# Side-chain choices in a nanobody against a GCN5-related N-acetyltransferase

The target, a GCN5-related N-acetyltransferase from Bacteroidota: MIRIQTYRPEYCQGIIDLILPIQQIEFQVPITLEDQPDLLQIPAVYQHGNGNFWVATNAENRVVGTIAFIGFGGNRVALRKMFVAADYRGKTYGLAQKLMDLSLDWCHEKQIESIWLGTIPRLEAAVRFYQKNGFDEVAAENLPLEFPRMPVDTLFFCKTV

The starting nanobody binder, numbered sequentially along its chain: QVQLQESGGGLVQAGGSLRLSCAASGYTSSIRITGWYRQAPGKEREFVAAIDSDGRLYYADSVKGRFTISRDNAKNTVYLQMNSLKPEDTAVYYCAAMDFGRGYLRYYWGQGTQVTVSS

The two are predicted to dock like this:
Amino acid sequence: MIRIQTYRPEYCQGIIDLILPIQQIEFQVPITLEDQPDLLQIPAVYQHGNGNFWVATNAENRVVGTIAFIGFGGNRVALRKMFVAADYRGKTYGLAQKLMDLSLDWCHEKQIESIWLGTIPRLEAAVRFYQKNGFDEVAAENLPLEFPRMPVDTLFFCKTV
Amino acid sequence: QVQLQESGGGLVQAGGSLRLSCAASGYTSSIRITGWYRQAPGKEREFVAAIDSDGRLYYADSVKGRFTISRDNAKNTVYLQMNSLKPEDTAVYYCAAMDFGRGYLRYYWGQGTQVTVSS
């Protein structure tokens, strides 16, 4: 049984244990924990205004999935930290879609008008997932000035909600 | 860019108090969150306290009731008042700021200030 709930401090280490290996080993992105201090202060970064951070846990209370929003003005959010543990991917769990659907429910609740994200092109499964969910590619010069862009990202998407 | 300078660290007896300061300079208008982190020898860096641009305060459970974060906007300075200090509070304390301006999410760190609590 997988439970999805908002972030609480007891999940901090489990989130780090999920995200860093995916970034460093699977995606081969040279990013460290010191490059992401937001993971050490999720309530302040994510859990206010239009933002939030959600965590999926299994029956053993292991963190197996995440999705987050950062508000950046104008009823807009940046989608961040969408990760699913390798053993929890695929049609059996549908976890990525459950996380996305829950985040869209949040958008309706908060009257968020658009979701923006950055990624890298070689993450082809992620790109297809965003397109399936109604995200359209946006040129970098058309990003809102306030969008909190990550330096490694070279491909950008927007979804009107 | 943003530069952060910590001050106020030192040696203090258990039960004592210290006040840390984090002065921000440079282009500070888009800083959304300023906070304090600490790292004890052989341990990972951990969150201590933060204040956001709306004035909301955040504390780690281990310091609630003993530490108080505050801000002086006129001086671009964030303070950490540390009371009832314990030997386990011994660490290098780092100031950090999260800046959402100029098209990139950026994190800035100070160089750290040592706090040593003797028994």

All structures and outcomes below are predictions from a structural model, plausible but not verified by experiment.

## CDR3 and CDR2 against a target loop and helix

Following Leu105→Glu in CDR3, the complex showed essentially unchanged predicted binding. Like leucine, glutamate lay against target Pro148 and Met150 and shared a backbone hydrogen bond with Arg149. It added a salt bridge to target Arg80 but approached the negative Asp38, so attraction and repulsion may have cancelled. The starting design remained the parent sequence.

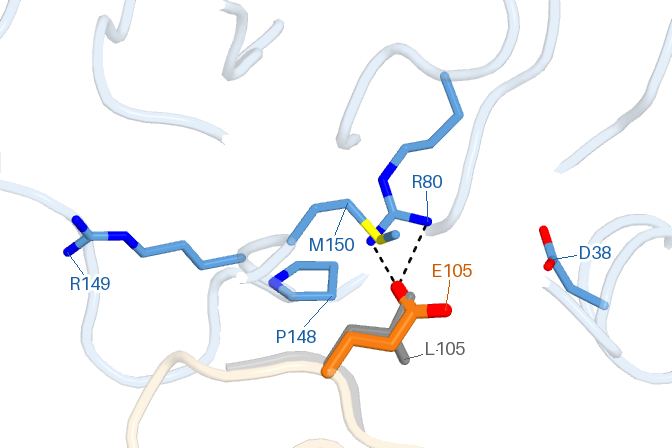
Leu105→Glu, with the old side chain in gray, the new one in orange, and target Asp38, Arg80, Pro148, Arg149 and Met150 in blue. Each close-up shows one of several predicted models, with close polar atoms joined by dashes; the text follows the consensus of the predictions, so the two can differ.

Leu105→Asn was predicted to weaken binding. The variant could not be placed reliably on the target, but a short, polar amide is probably a poor substitute for leucine against target Pro148 and Met150. Glutamate, though charged, has an extra methylene to offer them.

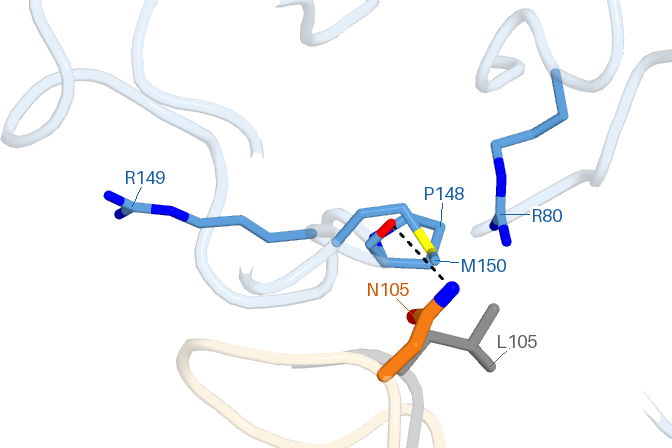
Leu105→Asn with target Arg80, Pro148, Arg149 and Met150.

The binding prediction for Tyr58→Thr in CDR2 was a loss. The tyrosine had rested on Pro43 and Ala44 in a target helix. Threonine's placement was uncertain, although its small, branched side chain seems unlikely to cover the same surface.

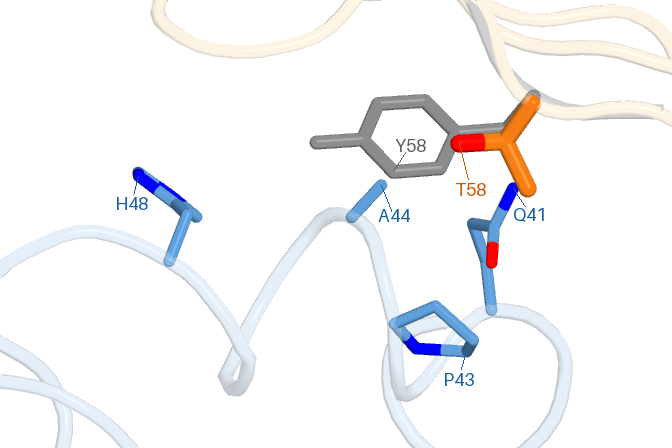
Tyr58→Thr, laid onto the parent sequence's pose, with target Pro43, Ala44 and His48.

Upon Tyr104→Glu in CDR3, the complex was expected to form about as readily, and the parent sequence was retained. Tyrosine had leaned on target Arg149 and Pro151, whereas glutamate only grazed Arg149. Binder Arg32 also lost its hydrogen bonds to target His48 and the Gly71 backbone, while binder Asp54 gained one to His48. The ring at 104 therefore appeared dispensable.

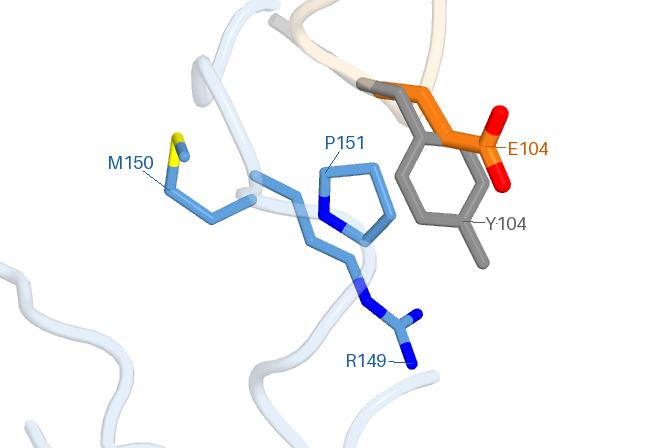
Tyr104→Glu with target Arg149, Met150 and Pro151.

Following Phe100→Tyr and Gly103→Tyr, both in CDR3, the modelled complex showed impaired binding. Binder Phe100 had contacted Ile70 on a target strand, and Gly103 had skimmed target Leu145, Phe147 and Arg149. No dependable structure emerged. Either a hydroxyl near a nonpolar surface or a large ring replacing a flexible glycine could have been responsible.

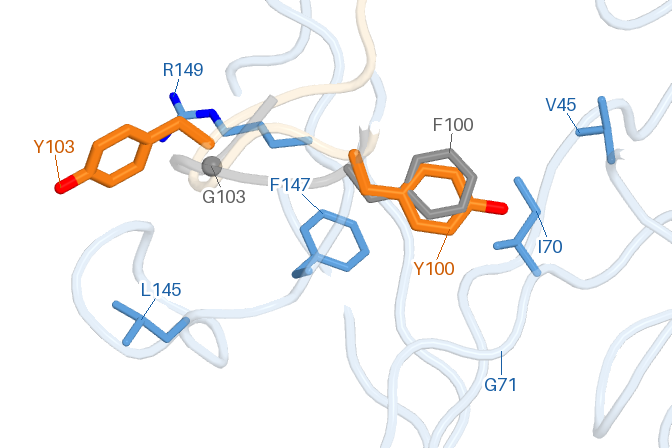
Phe100→Tyr and Gly103→Tyr with target Ile70, Leu145, Phe147 and Arg149.

Tyr58→Val together with Tyr104→Trp weakened predicted binding. The tyrosines had covered target Pro43 and Ala44, and Arg149 and Pro151, respectively, and the new contacts could not be established. Shortening binder position 58 may have hurt as it did with threonine, but the tryptophan's effect was not isolated.

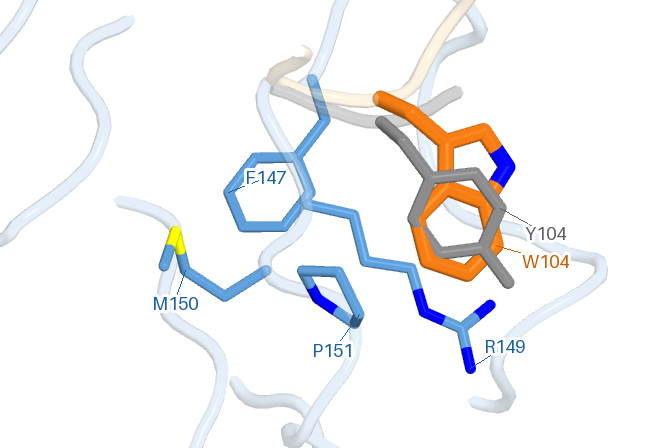
Tyr104→Trp with target Phe147, Arg149, Met150 and Pro151.

For Arg32→Gln in CDR1 combined with Tyr58→Ile, the computed result was a large loss of binding. The edits removed both the arginine that had hydrogen-bonded to target His48 and the Gly71 backbone and the ring over target Pro43 and Ala44. The resulting pose was doubtful, and neither edit could be blamed alone.

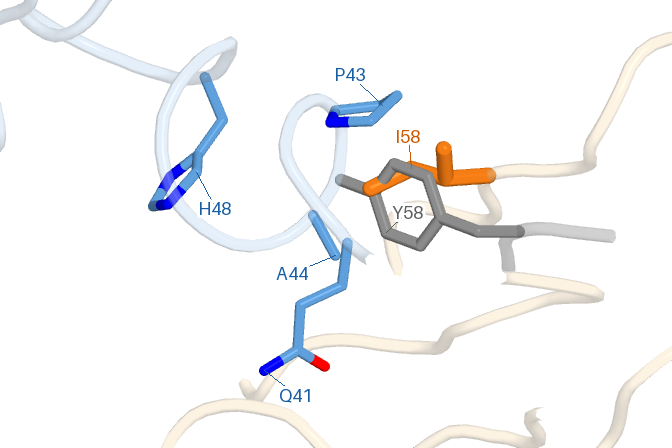
Tyr58→Ile with target Gln41, Pro43, Ala44 and His48.

Upon Leu105→Met, the complex was predicted to form more readily. Methionine kept the contact with target Pro148 and the backbone hydrogen bond with Arg149, while exchanging Met150 for Ile70. Its flexible, unbranched chain probably reached this nonpolar strand residue more easily than leucine could. Binder Arg32 lost its hydrogen bond to target Gly71. This variant became the parent sequence.

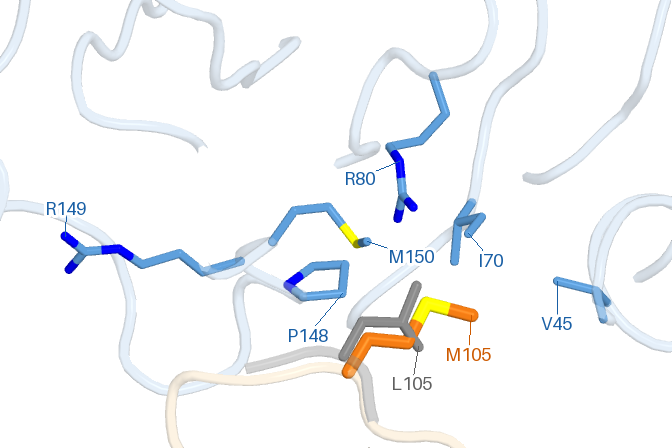
Leu105→Met with target Ile70, Pro148, Arg149 and Met150.

## The helical surface around target Pro37 and Val45

Following Met98→Lys in CDR3, the complex showed severely impaired predicted binding. In the starting design, this methionine had touched target Pro37, Asp38 and Val45. Lysine could not be located with confidence, but burying its charge beside proline and valine may have cost more than the nearby aspartate could repay.

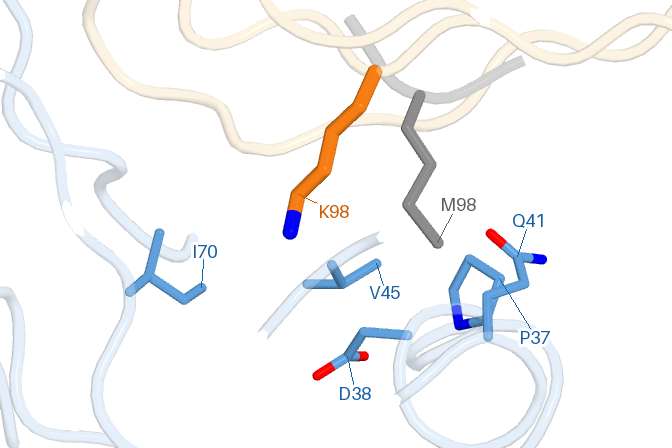
Met98→Lys with target Pro37, Asp38 and Val45.

Tyr107→Asn, also in CDR3, weakened modelled binding. Tyrosine had spread across target Asp35, Pro37 and Asp38 and hydrogen-bonded to Asp38. The new arrangement was unresolved. Asparagine can also form hydrogen bonds, so the missing aromatic surface was the likelier cause.

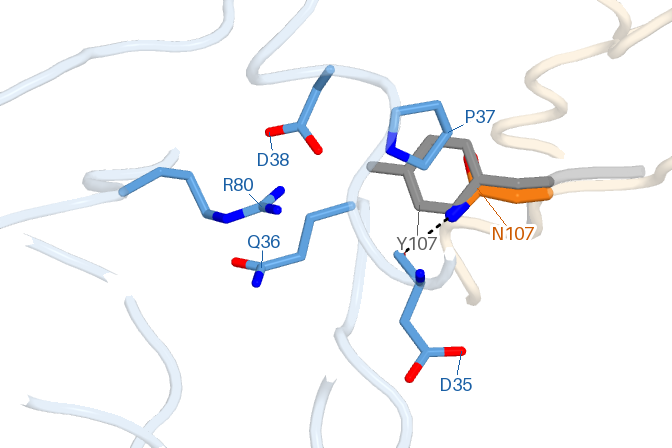
Tyr107→Asn with target Asp35, Pro37 and Asp38.

The binding prediction for Ile33→Val in CDR1 together with Tyr107→Trp was a gain. Valine kept target Ala44 but no longer reached Val45. Tryptophan gave up target Asp35 and the hydrogen bond to Asp38, and covered Pro37, Asp38, Gln41 and Val45. Elsewhere, binder Phe100 gained contact with target Ile70 and binder Tyr104 with target Met150, while binder Arg45 lost its packing against target Glu34. The broad indole may have filled space the smaller valine vacated, though neither edit was tested alone. Both entered the parent sequence.

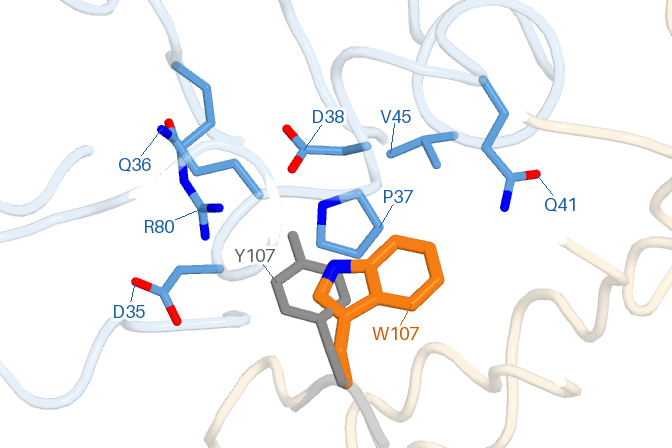
Tyr107→Trp with target Pro37, Asp38, Gln41 and Val45.

Upon Met98→Phe, the complex was expected to form less readily. Both side chains sat against target Val45, so the contacts did not explain the difference. A rigid ring may simply have fitted less comfortably than methionine.

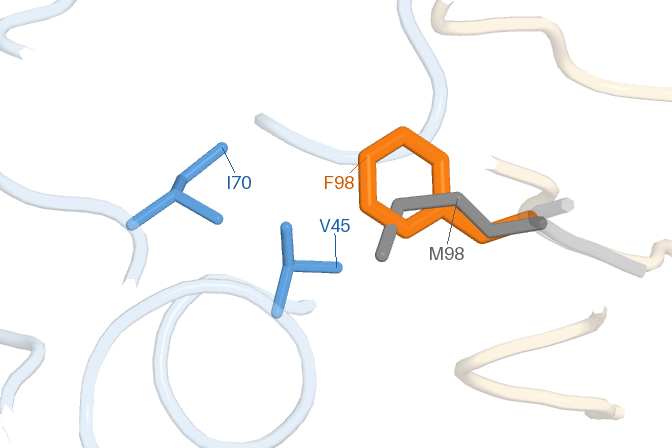
Met98→Phe with target Val45 and Ile70.

Following Met105→Trp, the modelled complex showed impaired binding. Tryptophan preserved methionine's contacts with target Ile70, Pro148 and Arg149 and added Asp38, Val45, Arg80 and Met150, but binder Tyr104 lost its contact with target Met150. The indole may have crowded its neighbours: touching more of the target need not mean fitting it better.

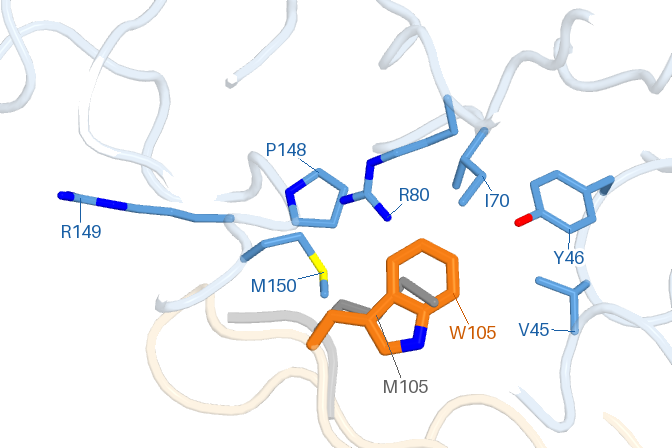
Met105→Trp with target Val45, Ile70, Arg80, Pro148 and Met150.

Val33→Met was predicted to weaken binding. Methionine kept target Ala44 and extended to Val45, but Tyr37 in the binder framework lost its hydrogen bond and packing with target Gln41. That indirect loss possibly outweighed the local gain.

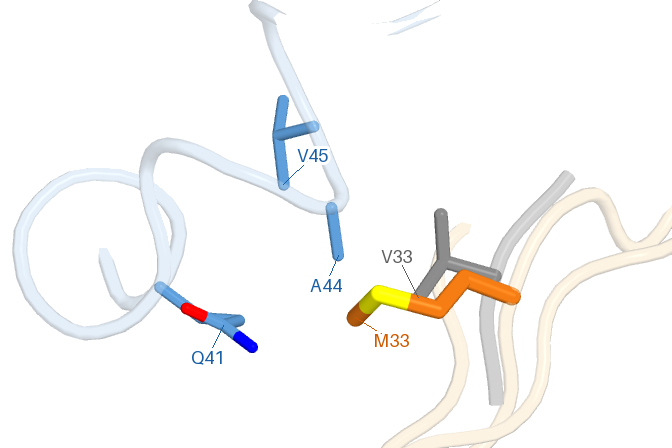
Val33→Met with target Gln41, Ala44 and Val45.

## CDR2 and CDR3 near target His48 and Ile70

For Asp52→Ile in CDR2 combined with Trp107→Phe, the computed result was a large loss of binding. Aspartate had only brushed target His48, while tryptophan had bridged target Pro37, Asp38, Gln41 and Val45. No trustworthy pose was obtained. The smaller ring, the loss of a polar group at binder position 52, or both could have contributed.

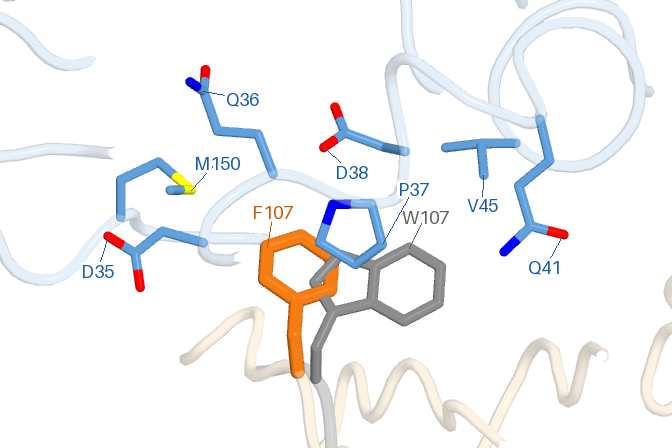
Trp107→Phe with target Pro37, Asp38, Gln41 and Val45.

Upon Asp52→Asn, the complex was predicted to form more readily, and the edit joined the parent sequence. Aspartate had made glancing contact with target His48, and asparagine met His48 and Ala44 just as lightly, so the contacts offered little explanation. Removing a charge while keeping the shape may have made partial burial less costly.

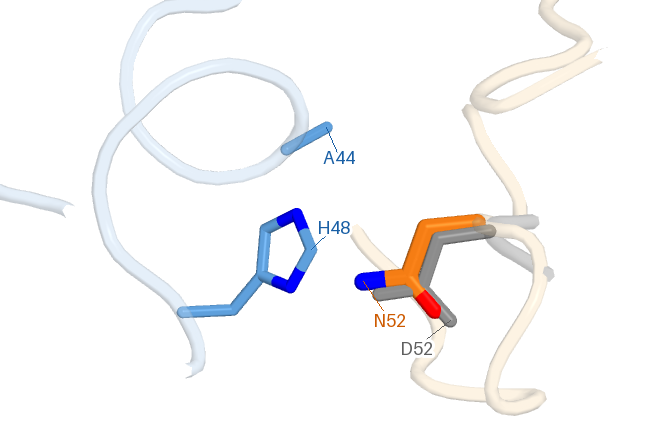
Asp52→Asn with target Ala44 and His48.

Following Phe100→Asn, the complex showed greatly impaired predicted binding. Phenylalanine had lain against target Ile70 and Pro148. Asparagine kept Pro148 and hydrogen-bonded to the backbone of target Glu146, but lost Ile70. The new polar bond apparently could not replace the ring's hydrophobic packing.

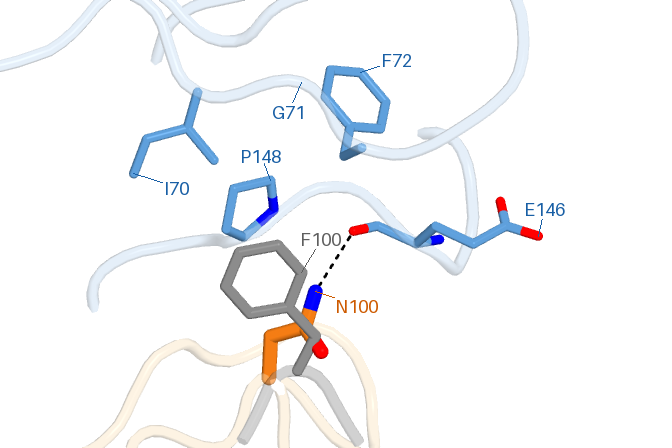
Phe100→Asn with target Ile70, Glu146 and Pro148.

## The whole interface

The best design carried Ile33→Val, Asp52→Asn, Leu105→Met and Tyr107→Trp. It was predicted to bind far better than the starting nanobody, with moderate confidence in the modelled interface.

Its sequence: QVQLQESGGGLVQAGGSLRLSCAASGYTSSIRVTGWYRQAPGKEREFVAAINSDGRLYYADSVKGRFTISRDNAKNTVYLQMNSLKPEDTAVYYCAAMDFGRGYMRWYWGQGTQVTVSS

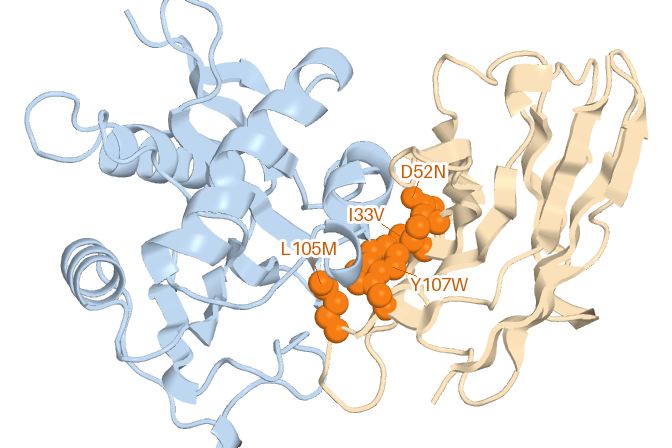
The final complex, with the target in pale blue, the binder in pale orange and the side chains that differ from the start as orange spheres.

The predictions favored a CDR3 that met the target with nonpolar side chains of suitable size. Binder Phe100 and Met105 shared target Ile70 and Pro148, while the backbones of binder Gly103 and Met105 hydrogen-bonded to that of target Arg149. On the helical surface, binder Met98 met target Val45, and binder Trp107, favored in combination with Val33, covered target Pro37, Asp38 and Val45.

Around this core, the predictions favored the tyrosine ring at binder position 58, over target Pro43 and Ala44, and a neutral asparagine at binder position 52, whereas position 104 tolerated glutamate. Binder framework residues Tyr37, Phe47 and Trp109 added packing, and Arg45 formed a salt bridge with target Glu34, but none of these was varied.

In the binder, the predictions argued against short polar side chains at 100, 105 and 107, small branched ones at 58, and lysine at 98. They also argued against bulk for its own sake: phenylalanine at 98, tryptophan at 105 and methionine at 33 each kept or extended their own contacts, yet lowered predicted binding.